# Designing a minibinder for a bacterial ArsR-family regulator

The site on this bacterial ArsR-family transcriptional regulator posed a mixed chemical problem. Its arginines, lysines and small polar groups lay close to valines and aromatic rings, so a binder had to accommodate charged and nonpolar surface together. The structures and binding outcomes described here were all computed, and none was measured.

Target sequence: MTDDIFQISEPHEDLLSELRGKMLSDDSLKDLADTFKLLSDFTRVKILYVLSLSELCVQDISELTGVSQSAVSHQLRILRNSRLVSWKKTGKQVFYSLNSDAVRALIEKGMEHSV

Starting sequence of the 88-residue minibinder: PTLKEKVQYIADNFFDEDADDIDDVAVDLYHDLFDVSDDGYDVYIDDEDGKLVVRATDEDGNRVVVKAEEIGEEDGFVEAKLTVTPVN

Here is the predicted structure of the unmutated complex.
């Protein structure tokens, strides 16, 4: 009986039903928000930017960014733990790079937006 | 102070609550030791039997190795024991 109150066509309900099937969980959206929060730091952005150009050791990152080596290594711990960068050992040194193509694209698109 | 005493001081004051892998602990230690190596010693990361270690050598040829061993885990982060050993 009360179901008849919605007898008018509702094309937005068909759209909403479709979209609900595509929705990410709140936990997934929170993870995305946390990623953007990490990117809102000037020093971390400088480090990510130079790593978008090449894989680099701490000393090279420090030289290119003007950030002290201790501050660079501290930020790299944060970025590594958040899966934004990774390291590899090459001989007696450690080199850092962006962790994935998705991270690289995020940085590159951010730069395009900020023209 | 001797090379071992310099390196032991850094190891005793090393705190890395953010690492979720023992190799990450070794890398973080390497960076901390490298940052202060202006005191006349070379620092490098090495592989010993499939484990990362940090080695230091001073101008007199004294050498030490620092090993990180996982002793526990809390909330997905490793707890590590650092051992500083003189090497011939």
């Amino acid at each position: 009986m009360t179901d008849d109150i919605f007898q008018i066509s509702e094309p937005h309900e068909d759209l909403l039903s479709e979209l609900r099937g595509k929705m990410l969980s709140d936990d997934s959206l929170k993870d995305l928000a946390d990623t953007f929060k990490l990117l809102s730091d000037f020093t971390r952005v400088k480090i990510l930017y130079v790593l978008s150009l090449s894989e680099l050791c701490v000393q090279d990152i420090s030289e290119l960014t003007g950030v002290s080596q201790s501050a660079v290594s501290h930020q790299l711990r944060i970025l590594r733990n958040s899966r934004l960068v990774s390291w590899k050992k090459t001989g007696k040194q450690v080199f850092y790079s962006l962790n994935s193509d998705a991270v690289r694209a995020l940085i590159e698109k951010g730069m395009e937006h900020s023209v | 102070p001797t090379l071992k005493e310099k390196v032991q001081y850094i190891a005793d004051n090393f705190f890395d609550e953010d690492a979720d892998d023992i190799d990450d602990v070794a890398v973080d230690l390497y960076h901390d030791l490298f940052d202060v190596s202006d005191d006349g010693y070379d620092v490098y990361i090495d592989d010993e039997d499939g484990k990362l270690v940090v080695r230091a050598t001073d101008e007199d040829g004294n050498r030490v190795v620092v090993k990180a061993e996982e002793i526990g885990e809390e909330d997905g982060f490793v707890e590590a024991k650092l051992t500083v050993t003189p090497v011939n």

The binder's second helix lay across the target's helices and strands, flanked by contacts from a loop and the binder's own strands. Each mutant was made from the running best, initially the starting design, and compared with it.

## The tryptophan and arginine patches

The first mutant combined V27F, D47Y and L52K. The binder's helical V27 had packed against target W87 and V94, while on its strands L52 met W87 and D47 grazed K89. Predicted binding was greatly reduced, and no reliable complex emerged. Crowding at position 27 or a positive charge near target K89 could have been responsible.

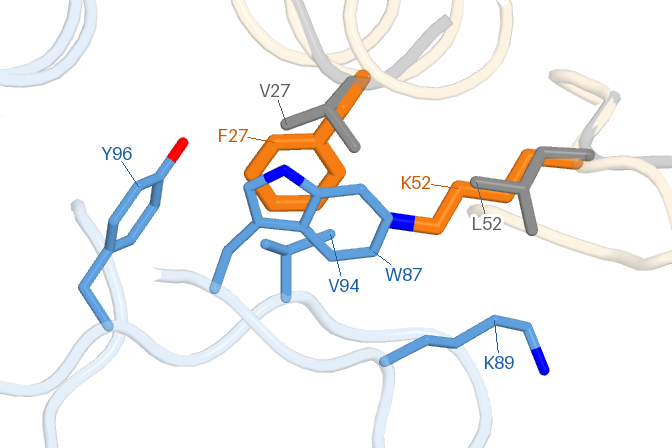
V27F and L52K are overlaid on the earlier pose near W87, K89, V94 and Y96, with old side chains gray, new ones orange and target residues blue. These views use one predicted model apiece and draw its polar contacts as dashes; only those that persist from model to model count as bonds in the text.

Next came D24T, D28L, H31F and D47N. Binder D24 had paired with target R80 and hydrogen-bonded to W87, and D28 had bridged R77 and R80. H31 had touched target V58 and S73 and hydrogen-bonded to Y96, while D47 skimmed K89. The modelled interaction became much weaker, with no dependable pose. The new side chains could supply neither the salt bridges nor histidine's hydrogen bond, a likely cost.

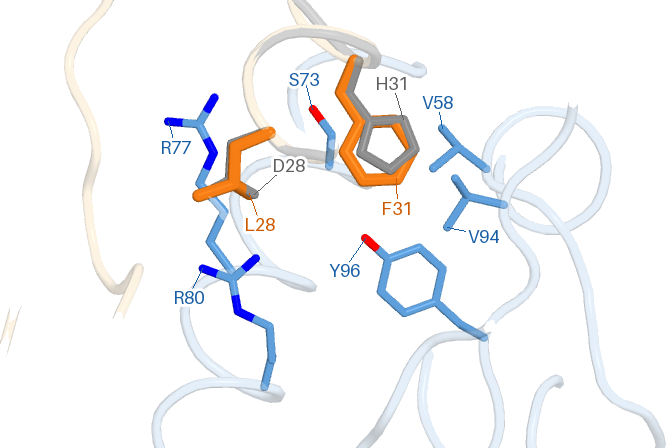
H31F and D28L are superimposed on the earlier pose beside target V58, S73, R77, R80 and Y96.

## The middle of the helix and the preceding loop

F15L, D20P and H31N followed. In the binder's loop, F15 had brushed target R77 and D20 had formed a salt bridge with R83; H31 lay against V58, S73 and Y96. This mutant came out ahead in the prediction and became the running best. L15 made no lasting contact, P20 packed on target N81, and N31 gave up V58 but kept S73 and the hydrogen bond to Y96. A compact amide may have suited that spot, or proline may have steadied the loop.

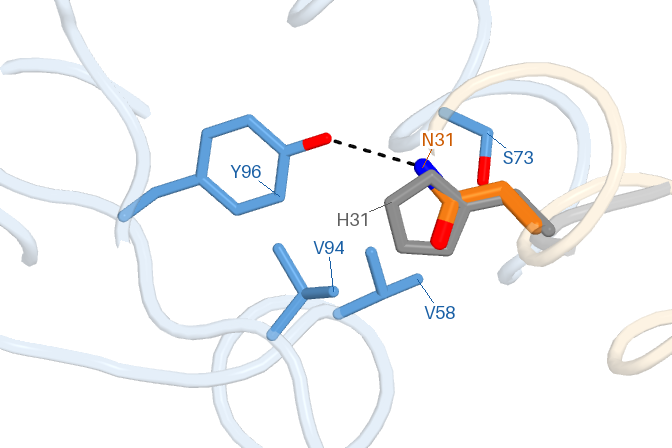
H31N is shown with target V58, S73, V94 and Y96.

Another mutant carried A19G, D24I, D28N and N31Y. Binder A19 had lightly touched target R80 and N81, the two aspartates had held the arginines, and N31 had bonded to Y96. Computed binding fell sharply, leaving no trustworthy placement. Asparagine kept aspartate's shape without its charge, and isoleucine kept neither, so lost ion pairing was again plausible, as was tyrosine's bulk.

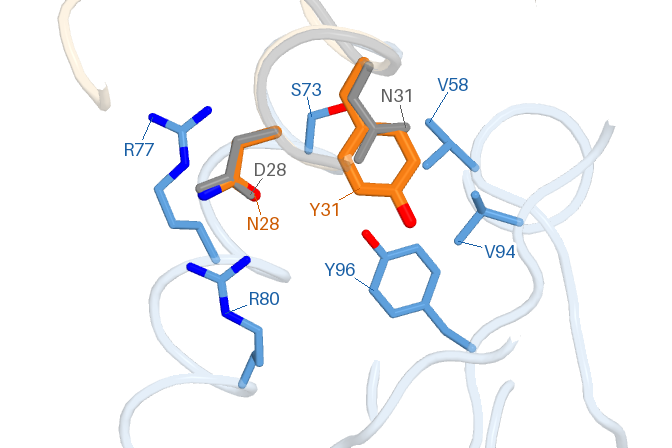
N31Y and D28N are laid onto the earlier pose near target S73, R77, R80 and Y96.

V27K, F34H and D35L all lay in the binder's second helix. V27 had rested on target W87 and V94, F34 had grazed Q59 and Q69, and D35 had hydrogen-bonded to the backbone of S70. Together they were predicted to weaken binding greatly, and the pose became uncertain. Lysine on a nonpolar patch was a natural suspect, since burying a charge is expensive.

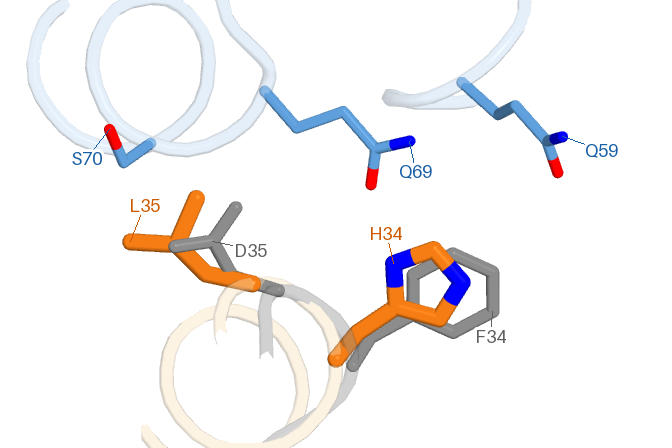
D35L and F34H are overlaid on the earlier pose beside target Q59, Q69 and S70.

P20K, N31D, D32E and L52R replaced binder residues that had touched target N81, S73 and Y96, R77 (faintly), and W87, respectively. The mutant finished far behind in the prediction, without a credible complex. It added positive charges beside an already basic surface, and aspartate lacked asparagine's ability to donate a side-chain hydrogen bond; either may have mattered.

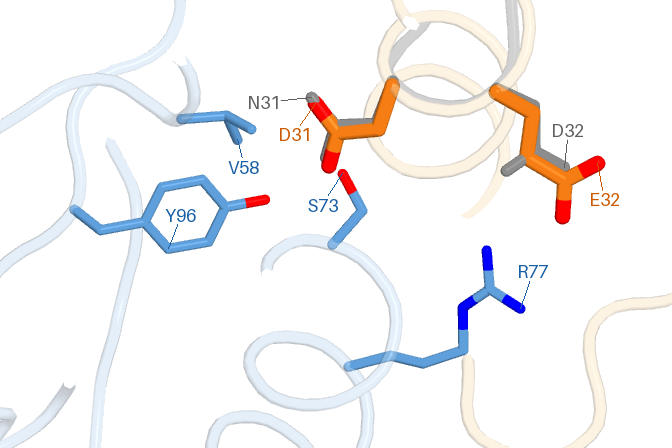
N31D and D32E are placed on the earlier pose near target V58, S73, R77 and Y96.

## Around the target's arginines

D18R, D28E, D32K and D35N altered four binder aspartates. D18 had made a backbone hydrogen bond with target N81, D28 had paired with R77 and R80, D32 had skimmed R77, and D35 had bonded to S70. Predicted binding dropped steeply, and no convincing pose remained. Two charge reversals near the target's arginines probably introduced repulsion, obscuring any effect of lengthening residue 28.

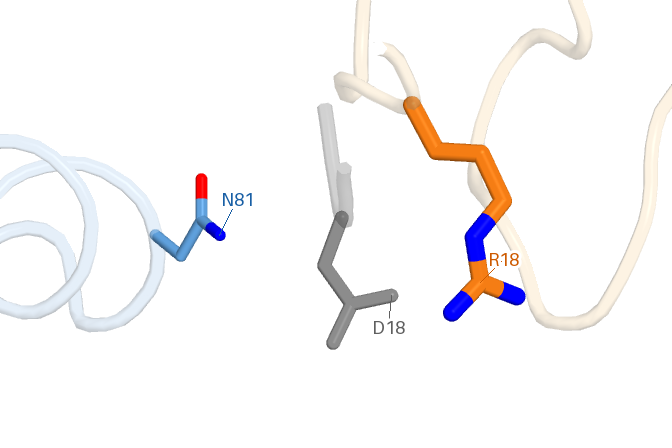
D18R is superimposed on the earlier pose next to target N81.

In the mutant with E17R, A19G, D24E and F34L, binder E17 had lacked a steady partner, A19 and F34 had made only glancing contacts, and D24 had engaged target R80 and W87. The modelled interaction got much weaker. Yet E24 kept both the salt bridge and the hydrogen bond, L34 packed on target Q59, and binder D16 gained a salt bridge with R77. R17 and G19 had no stable contacts, and D18 lost its backbone bond to target N81. A disturbed loop was possible, but the contacts explained little of so large a loss.

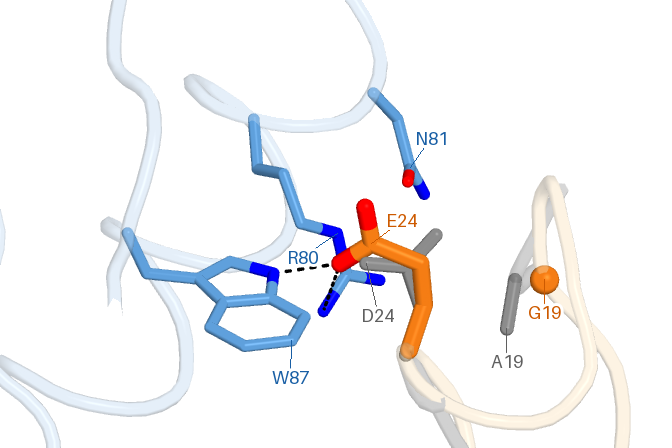
D24E and A19G appear with target R80, N81 and W87.

## The far end of the helix

V27I, D32R, F34N and D35Y came next. Binder V27 had sat on target W87 and V94, D32 had brushed R77, F34 had brushed Q59 and Q69, and D35 had met S70. Computed binding went down heavily, with no reliable docking. Arginine facing target R77 offered one explanation, and larger side chains at 27 and 35 another.

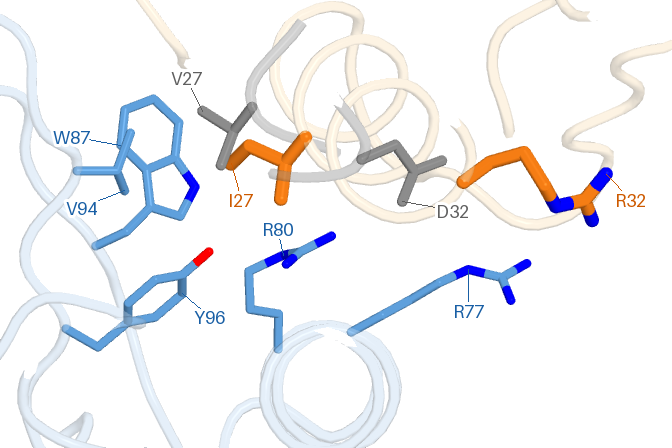
V27I and D32R are shown near target R77, R80, W87, V94 and Y96.

E17D, D23G and D35E changed a binder loop residue with no steady contact, a helical residue resting on target W87, and the partner of S70's backbone. Predicted binding was reduced. D17 remained unengaged and E35 still hydrogen-bonded to S70, but G23 hardly reached W87. Glycine probably sacrificed both packing and helix stability.

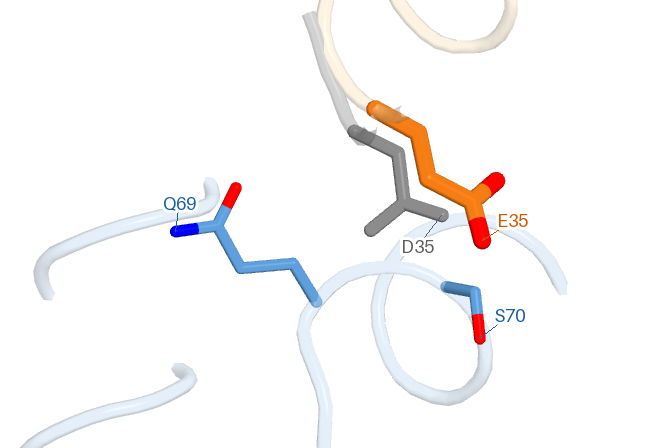
D35E is shown beside target Q69 and S70.

P20L, N31H and D35L replaced the binder residues touching target N81, S73 and Y96, and S70. This combination was predicted to weaken binding. L20 barely reached N81, although H31 regained V58, L35 packed on Q69 and S70 without a hydrogen bond, and binder D28 added a backbone bond to R77. The extra packing did not compensate, consistent with proline at 20 or asparagine at 31 having been useful.

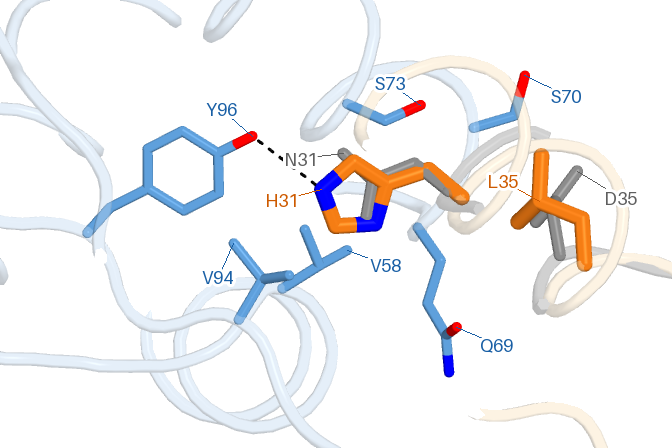
N31H and D35L appear among target V58, Q69, S70, S73 and Y96.

Of the positions changed by Y9E, I10V, D35A and D39N, only binder D35 had steadily contacted the target, at S70. Predicted binding was essentially unchanged, and the running best was retained. A35 packed on target Q69, binder L52 picked up K89, and the other new residues stayed clear of the target. The hydrogen bond to S70 therefore seemed dispensable.

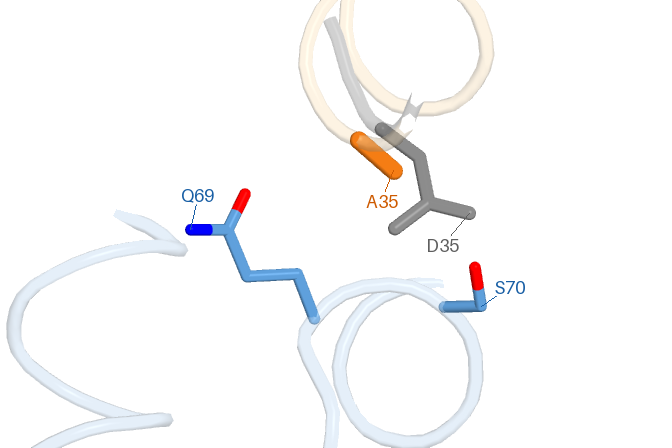
D35A is shown with target Q69 and S70.

## The strands and the helix beside them

Y30F, F34L, D46E and L52A were tested together. Binder Y30 had packed on target V94 and L52 on W87, while F34 grazed Q59 and Q69 and D46 grazed K89. The mutant came out far behind in the prediction. The first three replacements kept their contacts, but A52 lost W87. Binder I45 also slipped off target K92 and Q93, although D24 gained a backbone bond to R80. Shortening leucine may have loosened the packing against the target's strands.

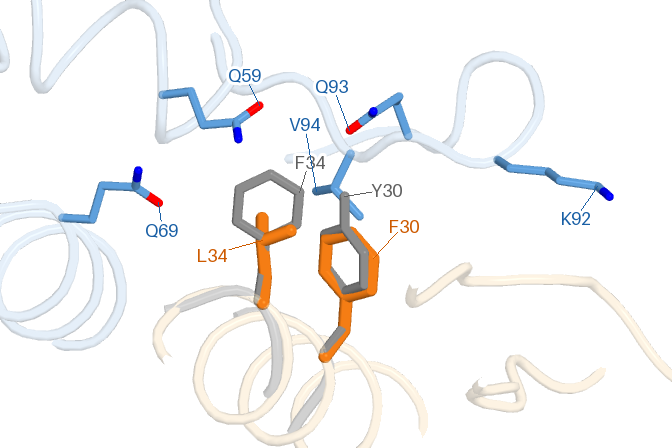
Y30F and F34L are shown near target Q59, Q69, K92, Q93 and V94.

A19D, D28W, I45W and F77H followed. Binder A19 and F77 had lightly touched target N81, and D28 had bridged both arginines. I45 had packed on target K89, K92, Q93 and V94, sharing a backbone hydrogen bond with K92. The modelled interaction was far weaker and its geometry unresolved. The tryptophans probably crowded their surroundings, and one displaced a key acid.

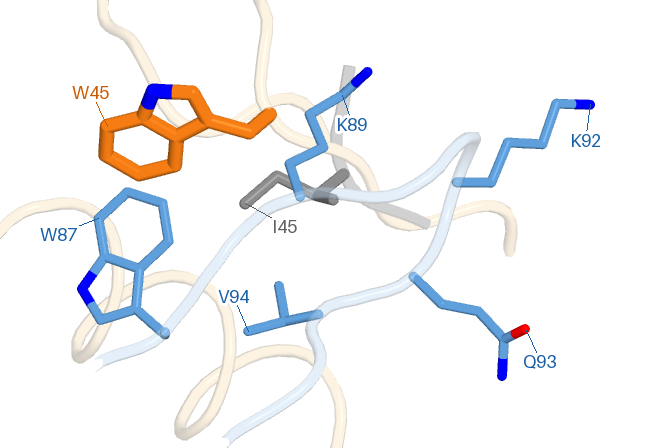
I45W is overlaid on the earlier pose among target W87, K89, K92, Q93 and V94.

L15A, E17Q, F34L and D35A changed two unengaged binder loop residues, the ring grazing target Q59 and Q69, and the partner of S70. Computed binding went up, making this the running best. Q17 hydrogen-bonded to target R77, L34 packed on Q59, A35 lightly touched Q69 and S70, and A15 stayed free. The new hydrogen bond may have helped, as may the helix-favoring alanine. F34L had also appeared in two much weaker mutants, so its own contribution was unclear.

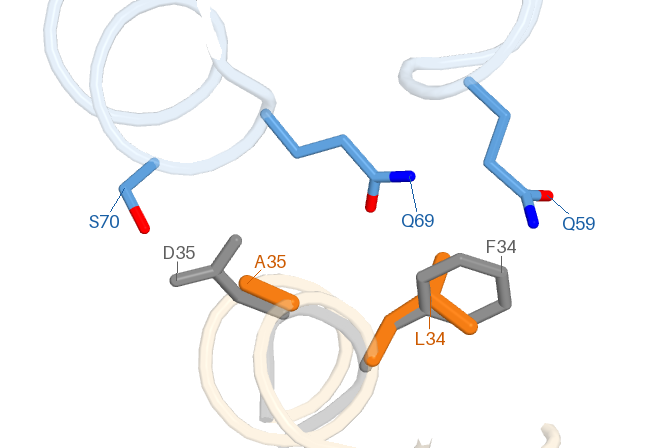
D35A and F34L appear beside target Q59, Q69 and S70.

Q17K, V27I, Y44E and I45E altered the binder's partner for target R77, its valine on W87 and V94, and two strand residues packed against K92. Predicted binding was severely reduced, with no dependable complex. Although glutamates might seem suited to nearby lysines, I45 had also covered target V94, and losing that nonpolar contact may have outweighed any attraction.

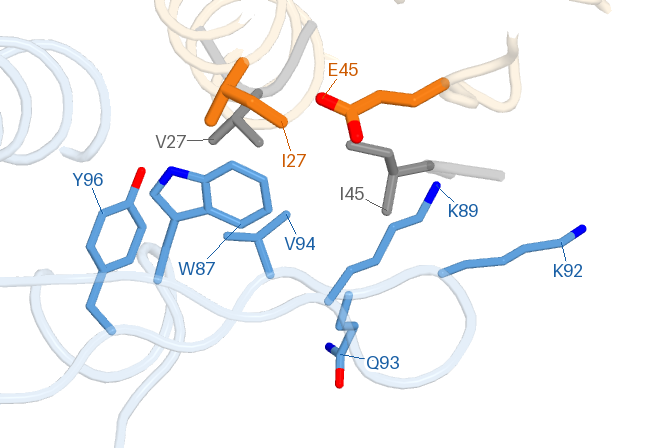
I45E and V27I are laid onto the earlier pose near target W87, K89, K92, Q93 and V94.

## What this target wants from a binder

The overall best carried F15A, E17Q, D20P, H31N, F34L and D35A. It came out ahead of the start in the prediction, with a confidently modelled interface.

Final sequence: PTLKEKVQYIADNFADQDAPDIDDVAVDLYNDLLAVSDDGYDVYIDDEDGKLVVRATDEDGNRVVVKAEEIGEEDGFVEAKLTVTPVN

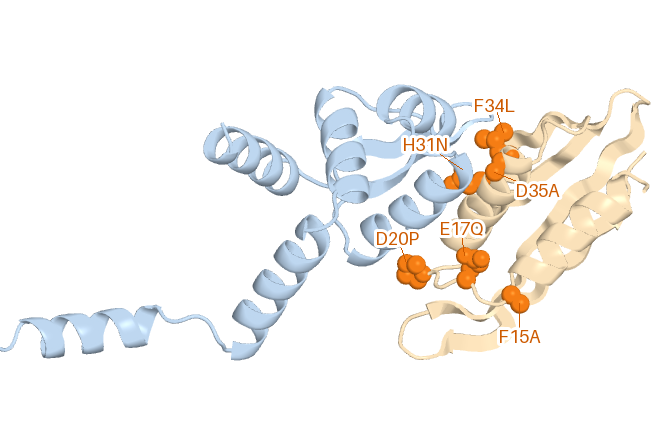
The final complex has the target in pale blue, the binder in pale orange and side chains differing from the start as orange spheres.

Because mutations always came in groups, preferences at single positions remained inferences. The predictions favored binder aspartates at 24, 28 and 32 facing target R77 and R80. They also favored modest aliphatic side chains at V27, I45 and L52 against the target's strands, with D23 on W87, Y30 on V94 and Y44 on K92. A small neutral amide at 31 suited target Y96, while glutamine at 17 reached R77 and the backbone of D18 met R80 and N81. The best design also had proline at 20, leucine at 34 and just an alanine at 35.

The predictions disfavored mutants that added positive charge near the basic surface, replaced D24 or D28, enlarged V27, introduced glycine at 19 or 23, or made I45 or L52 charged or very different in size.